# A minibinder against a Blattabacterium nucleotide modification associated domain-containing protein

The target was a nucleotide modification associated domain-containing protein from Blattabacterium.

Target sequence: MNHISIDFLMRKCEELFKEKLKVYDLSWKEIKISSIIDQIFIKVIRIKNIQERGFQEVEDEKVIDTFIDVINYIVITLIKLNIDFKKKISHSEVMNIYIQKFDKLKELYDDNNQKESISIENLLEEILYLKQKKTKILYKKLENICLKMLNMTIFLLMKNIPKKIN

Starting binder: MEEEVKELAEEYVRNKGNEEKLKEIAKRLQKLAKFIKDEFFKDLATTLAKEAYDELRALRRRKRR

This is the structural model for those sequences.
């Protein structure tokens, strides 16, 4: 693993988020967190299925793009947990919160995240827990699980980076 | 349209091994993705359509082998 690679991927996630913010504004503002969790689930299932099918076609690009989508949807969830959207909020304020969440996660990412317990199946287990408990889960616990999922997703992405894209 | 995308997601899961059903599901999702303007649900329909087509392709390769 290369430290430059994680910075590069985080910039790609940020650039995509900025682009979508320009085109779609805060479109996710009105989307229920439970619906965002359902979308994360579908994306992670797709990653698992692509890897299980093992086709050599555009497999690597599909996986990376899907991981980036998952990362940004988790961050959107974290933003929604930390903002009162009944107040007017600027794109600049949203970007500041986005960067703050990523900087905090970058600080938590280290060589210890290479422990063998992080798998796509473990990530799915966390997502399924949220899907089953969404109305019964404390706000702070929901945030902590999302941070755990984000860390797991970044680790899995870094593990699956094809050398050809560099 | 949003509810139809969710229903088709459930149909995909139930019919994962059925070539004819997957083809129908994928075509319907692709059509919905063209007309949905909401970024979130357009992405959901697009993702499911891609997954259904990929599974359909995998089924066809297994039958040829």
């Amino acid at each position: 693993m290369n430290h430059i690679s994680i910075d590069f991927l985080m910039r790609k996630c940020e650039e995509l988020f900025k682009e979508k913010l320009k085109v779609y504004d805060l479109s996710w503002k009105e989307i229920k967190i439970s619906s965002i969790i359902d979308q994360i689930f579908i994306k992670v299932i797709r990653i698992k299925n692509i890897q299980e099918r093992g086709f050599q076609e555009v497999e690597d690009e599909k996986v990376i793009d899907t991981f980036i989508d998952v990362i940004n949807y988790i961050v959107i969830t974290l933003i929604k947990l930390n903002i009162d959207f009944k107040k007017k909020i600027s794109h600049s304020e949203v970007m500041n919160i986005y960067i703050q969440k990523f900087d905090k996660l970058k600080e938590l990412y280290d060589d210890n995240n290479q422990k063998e317990s992080i798998s796509i199946e473990n990530l799915l287990e966390e997502i399924l827990y949220l899907k089953q408990k969404k109305t019964k889960i404390l706000y702070k616990k929901l945030e902590n699980i999302c941070l755990k999922m984000l860390n797991m997703t970044i680790f899995l992405l870094m593990k699956n980076i094809p050398k050809k894209i560099n | 349209m949003e509810e139809e995308v969710k229903e088709l997601a459930e149909e995909y899961v139930r019919n994962k091994g059925n070539e004819e059903k997957l083809k129908e599901i994928a075509k319907r999702l692709q059509k919905l993705a063209k007309f949905i303007k909401d970024e979130f649900f357009k992405d959901l329909a697009t993702t499911l359509a891609k997954e259904a087509y990929d599974e359909l392709r995998a089924l066809r390769r297994r039958k040829r082998r």

All structures and effects described here came from computation, and none was measured in an experiment.

## Helix 1 and the end of helix 3

The first round made the swap R61G near the end of binder helix 3, where the arginine formed a salt bridge with target E57. Predicted affinity was essentially unchanged, and the starting design remained the running best. Glycine made no lasting contact, which suggested that this peripheral charge pair contributed little.

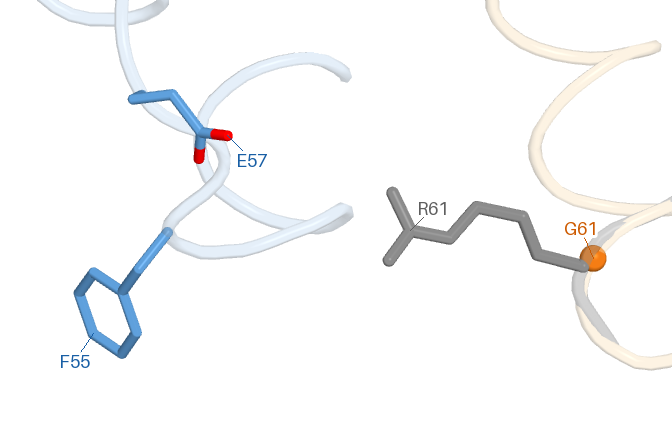
R61G beside target F55 and E57, with the old side chain in gray, the new one in orange and target residues in blue. Dashes in these pictures mark polar contacts in a single prediction; the discussion ignores those that don't recur across predictions.

Next came K6H in binder helix 1, where the lysine only grazed target S35. The variant was predicted to bind more tightly and became the running best. H6 rested against target S35 and D38 and hydrogen-bonded to D38, while binder E2 gained a hydrogen bond to S35. The compact ring probably fitted this polar surface better than a long, flexible lysine.

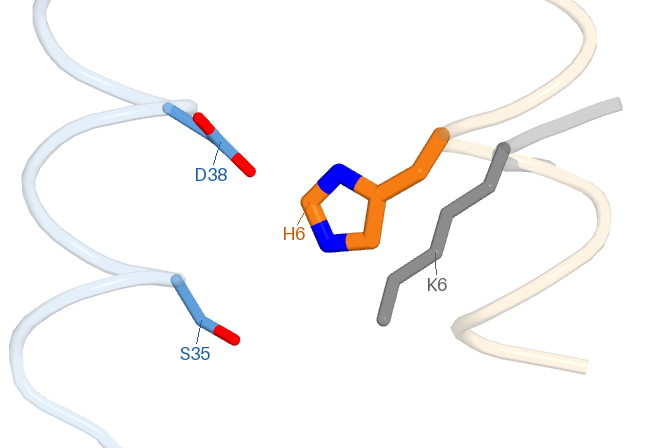
K6H with target S35 and D38.

V13Y replaced a helix 1 valine that had no persistent contact with the target. Predicted affinity decreased, and the swap was dropped. Tyrosine found no partner either, and the contacts of binder H6 with target D38 and binder E2 with target S35 disappeared. The larger ring may have disturbed the seating of helix 1.

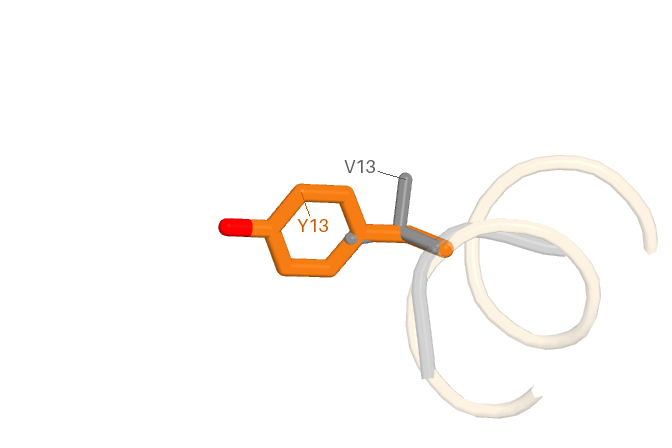
V13Y, with no target residue near enough to be drawn.

## The middle of helix 3 and its surroundings

Y12F/L44F changed a helix 1 tyrosine that hydrogen-bonded to target N49 and a helix 3 leucine that lay against target Q39 and I42. This variant was expected to be a much weaker binder and was set aside. It could not be placed reliably on the target. Either the missing hydroxyl or crowding at position 44 could have been responsible.

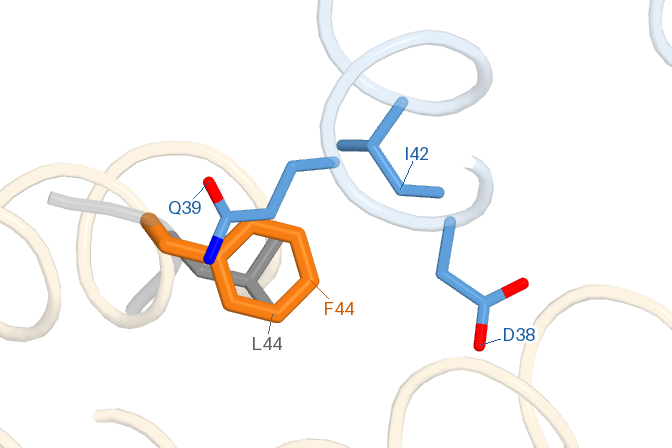
The L44F swap with target D38, Q39 and I42.

In the following round, T47Q lengthened a helix 3 residue that hydrogen-bonded to target K43. The swap was predicted to destabilize the complex greatly and was not kept. No convincing binding mode emerged. Glutamine can also form hydrogen bonds, so its extra length was a more plausible problem than its polarity.

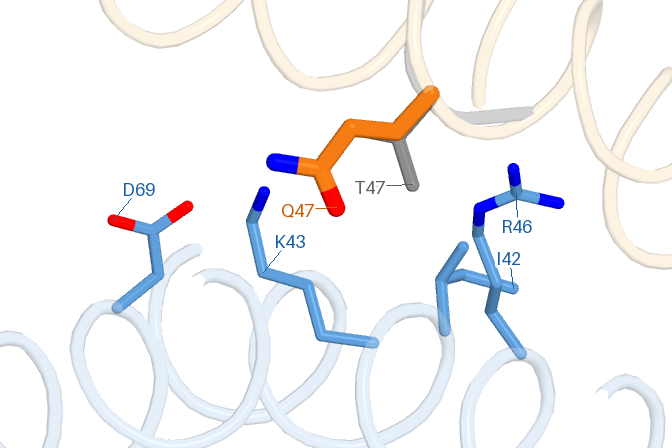
T47Q among target I42, K43, R46 and D69.

E39Q/F40M altered two neighbors in helix 3. E39 formed a salt bridge with target K20 and leaned on Y24, while F40 nestled among target I31, S35, I36, Q39 and Y73. Predicted affinity fell sharply, and both swaps were discarded. The binder's position became uncertain. A flexible methionine might fill that largely hydrophobic pocket less well than a rigid ring, although F40M was not tested alone.

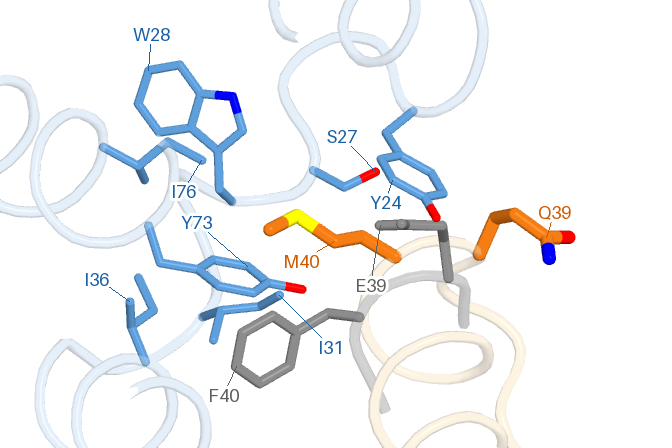
E39Q/F40M with target residues including Y24, I31, I36 and Y73.

L44V/E55I shortened the leucine touching target Q39 and I42 and removed a helix 3 glutamate paired with target R53. The variant was predicted to bind far more weakly, leaving the K6H design as the running best. With no dependable model of the complex, lost packing and lost charge could not be told apart. Both new residues were also β-branched, a shape that helices tend to disfavor.

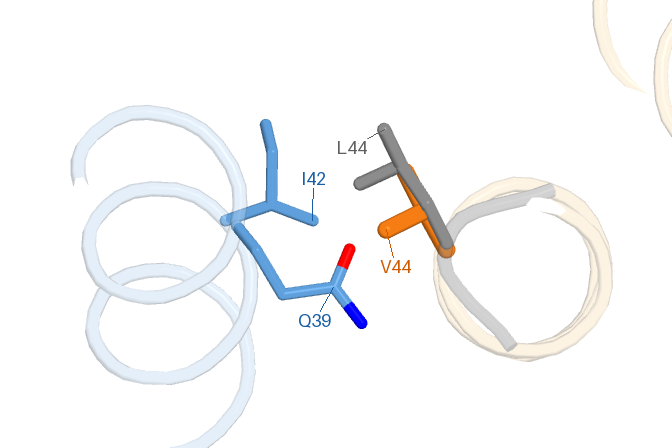
The L44V swap with target Q39 and I42.

K16Y/T47D changed a loop lysine hydrogen-bonded to target N49 and the threonine hydrogen-bonded to target K43. The pair was predicted to destabilize the complex and was not carried forward. Y16 kept the bond to N49 and lay against target I45, and D47 formed a salt bridge with K43. However, the binder shifted: its Y12 and V13 reached target I42, but H6 lost target D38 and E2 lost target S35. The new contacts apparently did not repay the cost of moving.

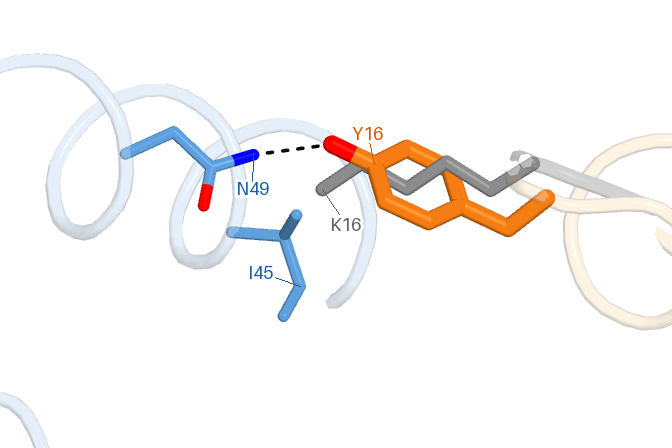
The K16Y swap with target I45 and N49.

E39P put proline in place of the glutamate that met target K20 and Y24. Predicted affinity stayed about level, so the running best was retained. P39 still touched Y24 but could not form the salt bridge to K20, which therefore seemed dispensable. Proline was probably tolerated because it sat near the start of the helix, where its missing backbone NH matters less.

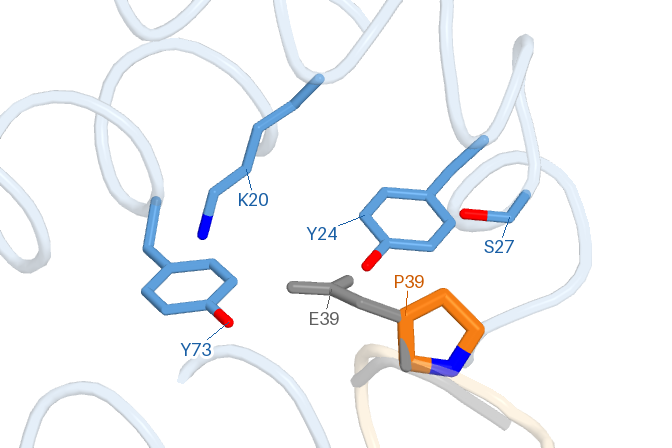
E39P with target K20, Y24, S27 and Y73.

## The surface around target I42, N49 and R53

L48N/E51W changed two helix 3 residues. L48 lay against target I42, while E51 formed salt bridges with target R46 and R53 and a hydrogen bond with N49. A much weaker binder was expected, and the pair was dropped. The modelled complex was too uncertain to interpret. Asparagine would be a poor hydrophobic partner for I42, and tryptophan may have been too bulky.

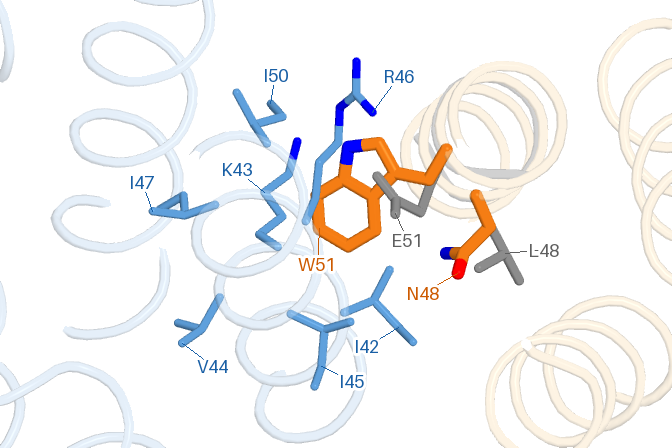
L48N/E51W with target residues including I42, I45 and R46.

K16Q replaced the binder's loop lysine, which hydrogen-bonded to target N49. Predicted affinity hardly moved, and the swap was not adopted. Glutamine held no stable contact, and binder Y12 also lost its bond to N49, while binder T47 gained contact with target I42. Those hydrogen bonds to N49 appeared to be of little net value.

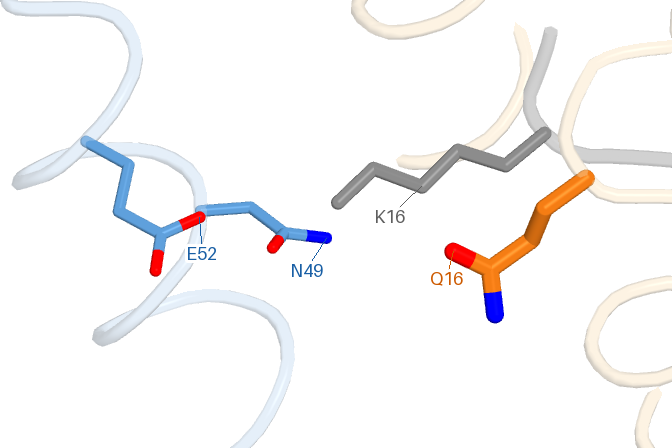
K16Q near target N49 and E52.

K50R/D54L changed a helix 3 lysine that brushed target R46 and an aspartate that formed salt bridges with target R46 and R53. Predicted affinity decreased steeply, and neither swap was kept. L54 rested on R53, but R50 brought its positive charge close to R46. Farther away, binder E39 lost target K20 and binder D43 lost target Y73. Repulsion where a compensating negative charge had just been removed was one possible cause.

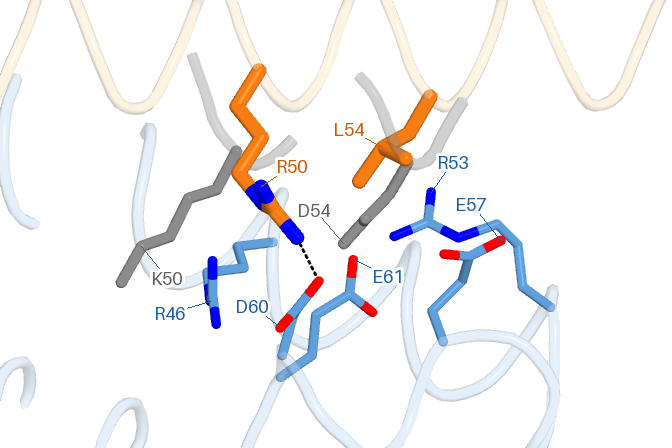
K50R/D54L with target residues including R46, R53 and E57.

E55W replaced only the binder glutamate paired with target R53. It was predicted to destabilize the complex severely and was discarded. The variant had no well-defined position on the target. A large aromatic group may have been ill suited to this polar edge, though its bulk and the lost charge could not be separated.

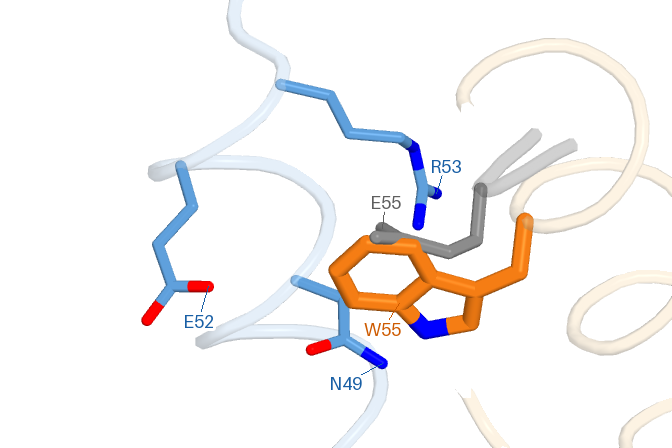
E55W with target N49, E52 and R53.

E51Q/D54V neutralized the binder's two acidic partners of target R46 and R53, of which E51 also hydrogen-bonded to target N49. The variant was predicted to bind far more tightly and became the running best, carrying K6H with it. Q51 kept the bond to N49 and lay along target I42, I45 and R46, while V54 rested on N49. The binder shifted, bringing its H6 against target S34 and its A9 against target D38, as its Y12 and K16 released N49. Neutral side chains probably allowed closer packing by the isoleucines, where burying a charge would be costly. Neither swap could be credited alone.

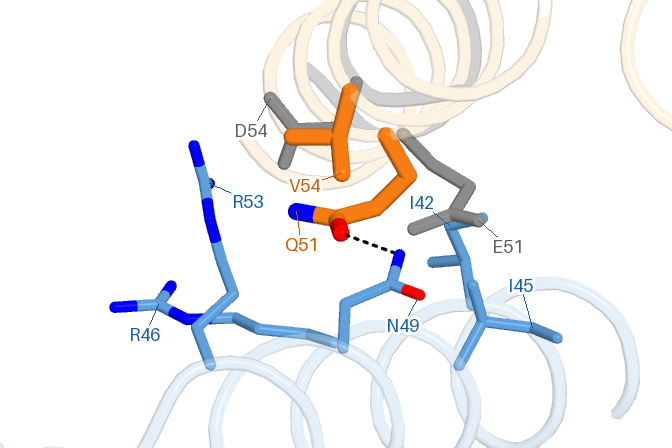
E51Q/D54V with target I42, I45, R46, N49 and R53.

Q51R then put a positive charge in place of the glutamine that touched target I42, I45, R46 and N49. Predicted affinity dropped markedly, and Q51 stayed. The binder adopted a different orientation, with R51 hydrogen-bonded to the backbone of target Y24 and paired with target D25. Arginine was probably too long for the original site and repelled by target R46.

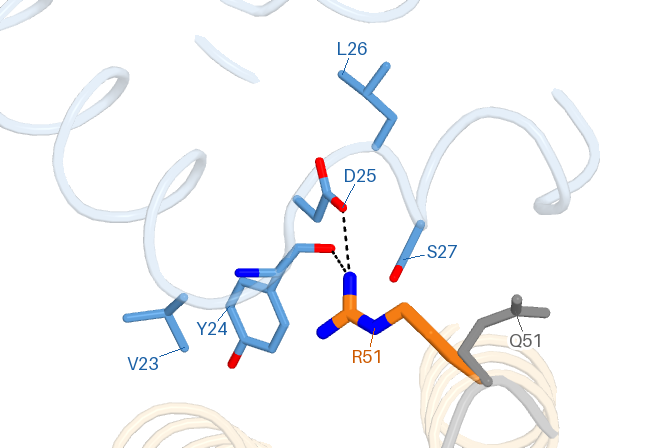
Q51R with target residues including Y24 and D25.

## The surface around target D38 and K131

E39V/L44H changed the helix 3 glutamate, now hydrogen-bonded to target Y24, and the leucine, now against target D38 and Q39. The variant was expected to be a far weaker binder and was set aside. V39 made no lasting contact, while H44 touched target D38 and I42 and hydrogen-bonded to target K131. The binder moved, and its H6 and A9 lost their hold on D38. Since position 39 had tolerated proline, albeit in the earlier arrangement, the polar ring at 44 was the likelier cause.

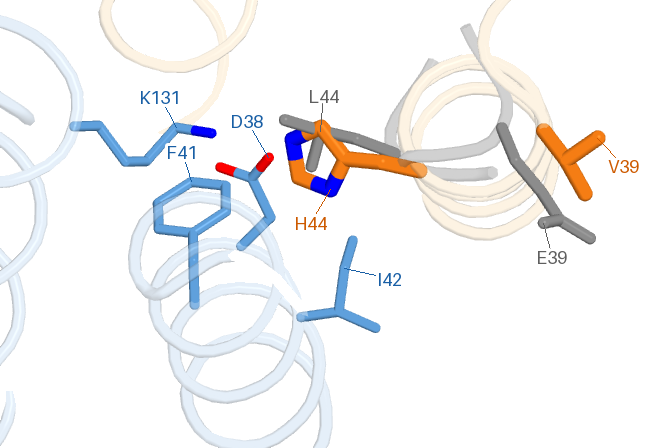
E39V/L44H with target D38, F41, I42 and K131.

E10P/L48Q removed a helix 1 glutamate that formed salt bridges with target K131 and K134 while lying near the like-charged D38, along with the leucine on target I42. Much weaker binding was predicted, and the running best stood. No reliable complex was obtained. Proline could have disrupted the middle of helix 1, and glutamine, like asparagine before it, made position 48 polar.

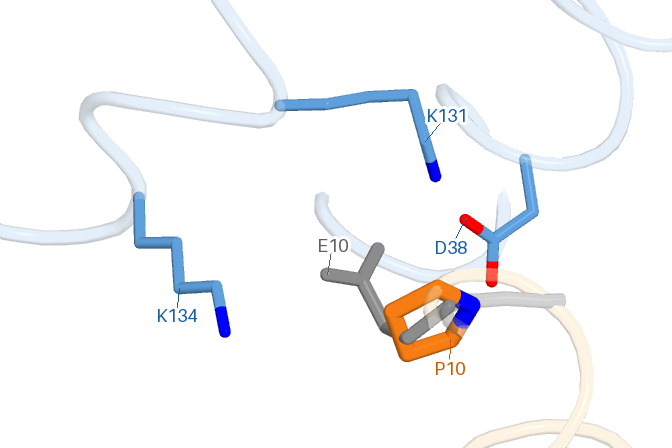
The E10P swap with target D38, K131 and K134.

E10I/F41L replaced that same glutamate and binder F41, a helix 3 residue resting on target I31 and S35. The pair was predicted to destabilize the complex strongly and was dropped. I10 touched target L128 and Q132, L41 had no persistent partner, and the binder slid, separating its Y12 from target F41. New hydrophobic contacts apparently did not offset the lost salt bridges and aromatic packing.

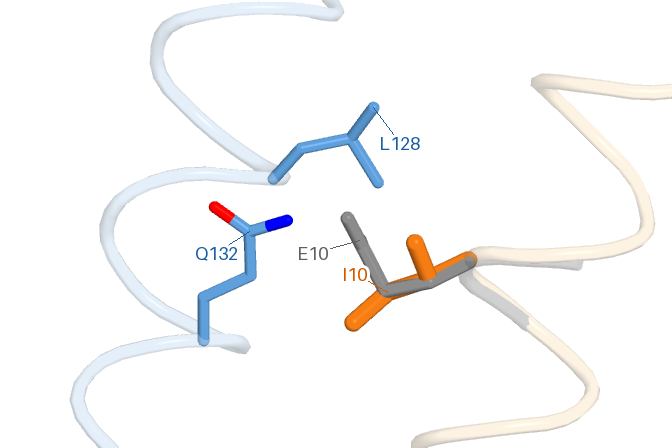
The E10I swap with target L128 and Q132.

A9S/Y12Q changed two helix 1 residues: A9 sat against target D38, and Y12 covered target F41 and I42. Predicted affinity decreased greatly, and neither swap was retained. The binder's placement was again unresolved. Losing the aromatic cover over a hydrophobic patch was a plausible reason, though serine might also have weakened the helix.

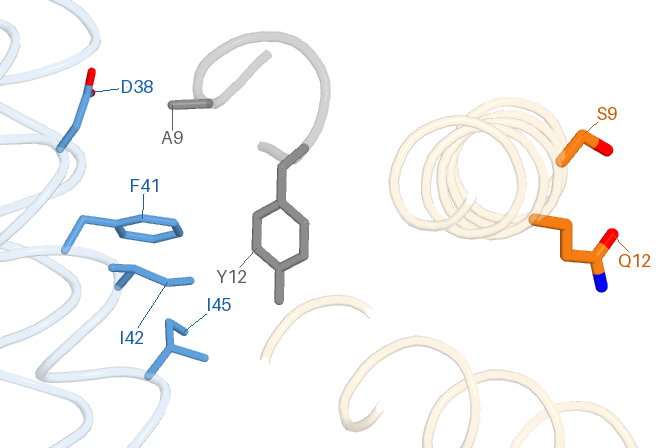
A9S/Y12Q with target D38, F41, I42 and I45.

## What this target wants from a binder

The best design overall carried K6H/E51Q/D54V. It had a confidently modelled interface and was predicted to bind far more tightly than the starting design.

Final binder: MEEEVHELAEEYVRNKGNEEKLKEIAKRLQKLAKFIKDEFFKDLATTLAKQAYVELRALRRRKRR

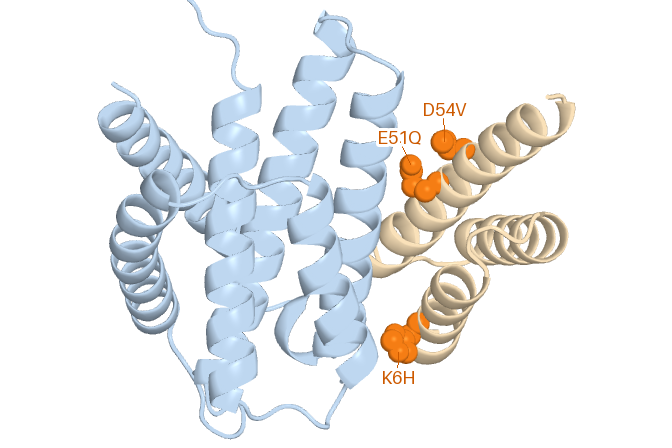
The final complex, with the target in pale blue, the binder in pale orange and the side chains that differ from the start as orange spheres.

The predictions favored a largely hydrophobic center. On binder helix 3, this meant aromatic F40 and F41 by target I31 and S35, leucine at 44 against target D38 and Q39, and L48 with a small T47 over target I42. On helix 1, it meant a small A9 and an aromatic Y12, the latter covering target F41 and I42. Apart from T47, support for these choices came from modelled contacts and paired swaps, so their individual contributions remained uncertain.

Around that center, the predictions favored histidine at binder position 6 to hydrogen-bond with target D38, glutamate at 10 facing target K131 and K134, and neutral Q51 together with V54 along target I45, R46 and N49. The salt bridges of binder E39 and R61 and the hydrogen bond of K16 appeared expendable when tested.

The predictions disfavored arginine at binder position 51, large aromatics at 13 and 55, and glutamine at 47. Variants with polar replacements at 44 or 48, or proline in the middle of helix 1, also fared poorly. Overall, close packing that kept both helices seated seemed to matter more than adding charge pairs.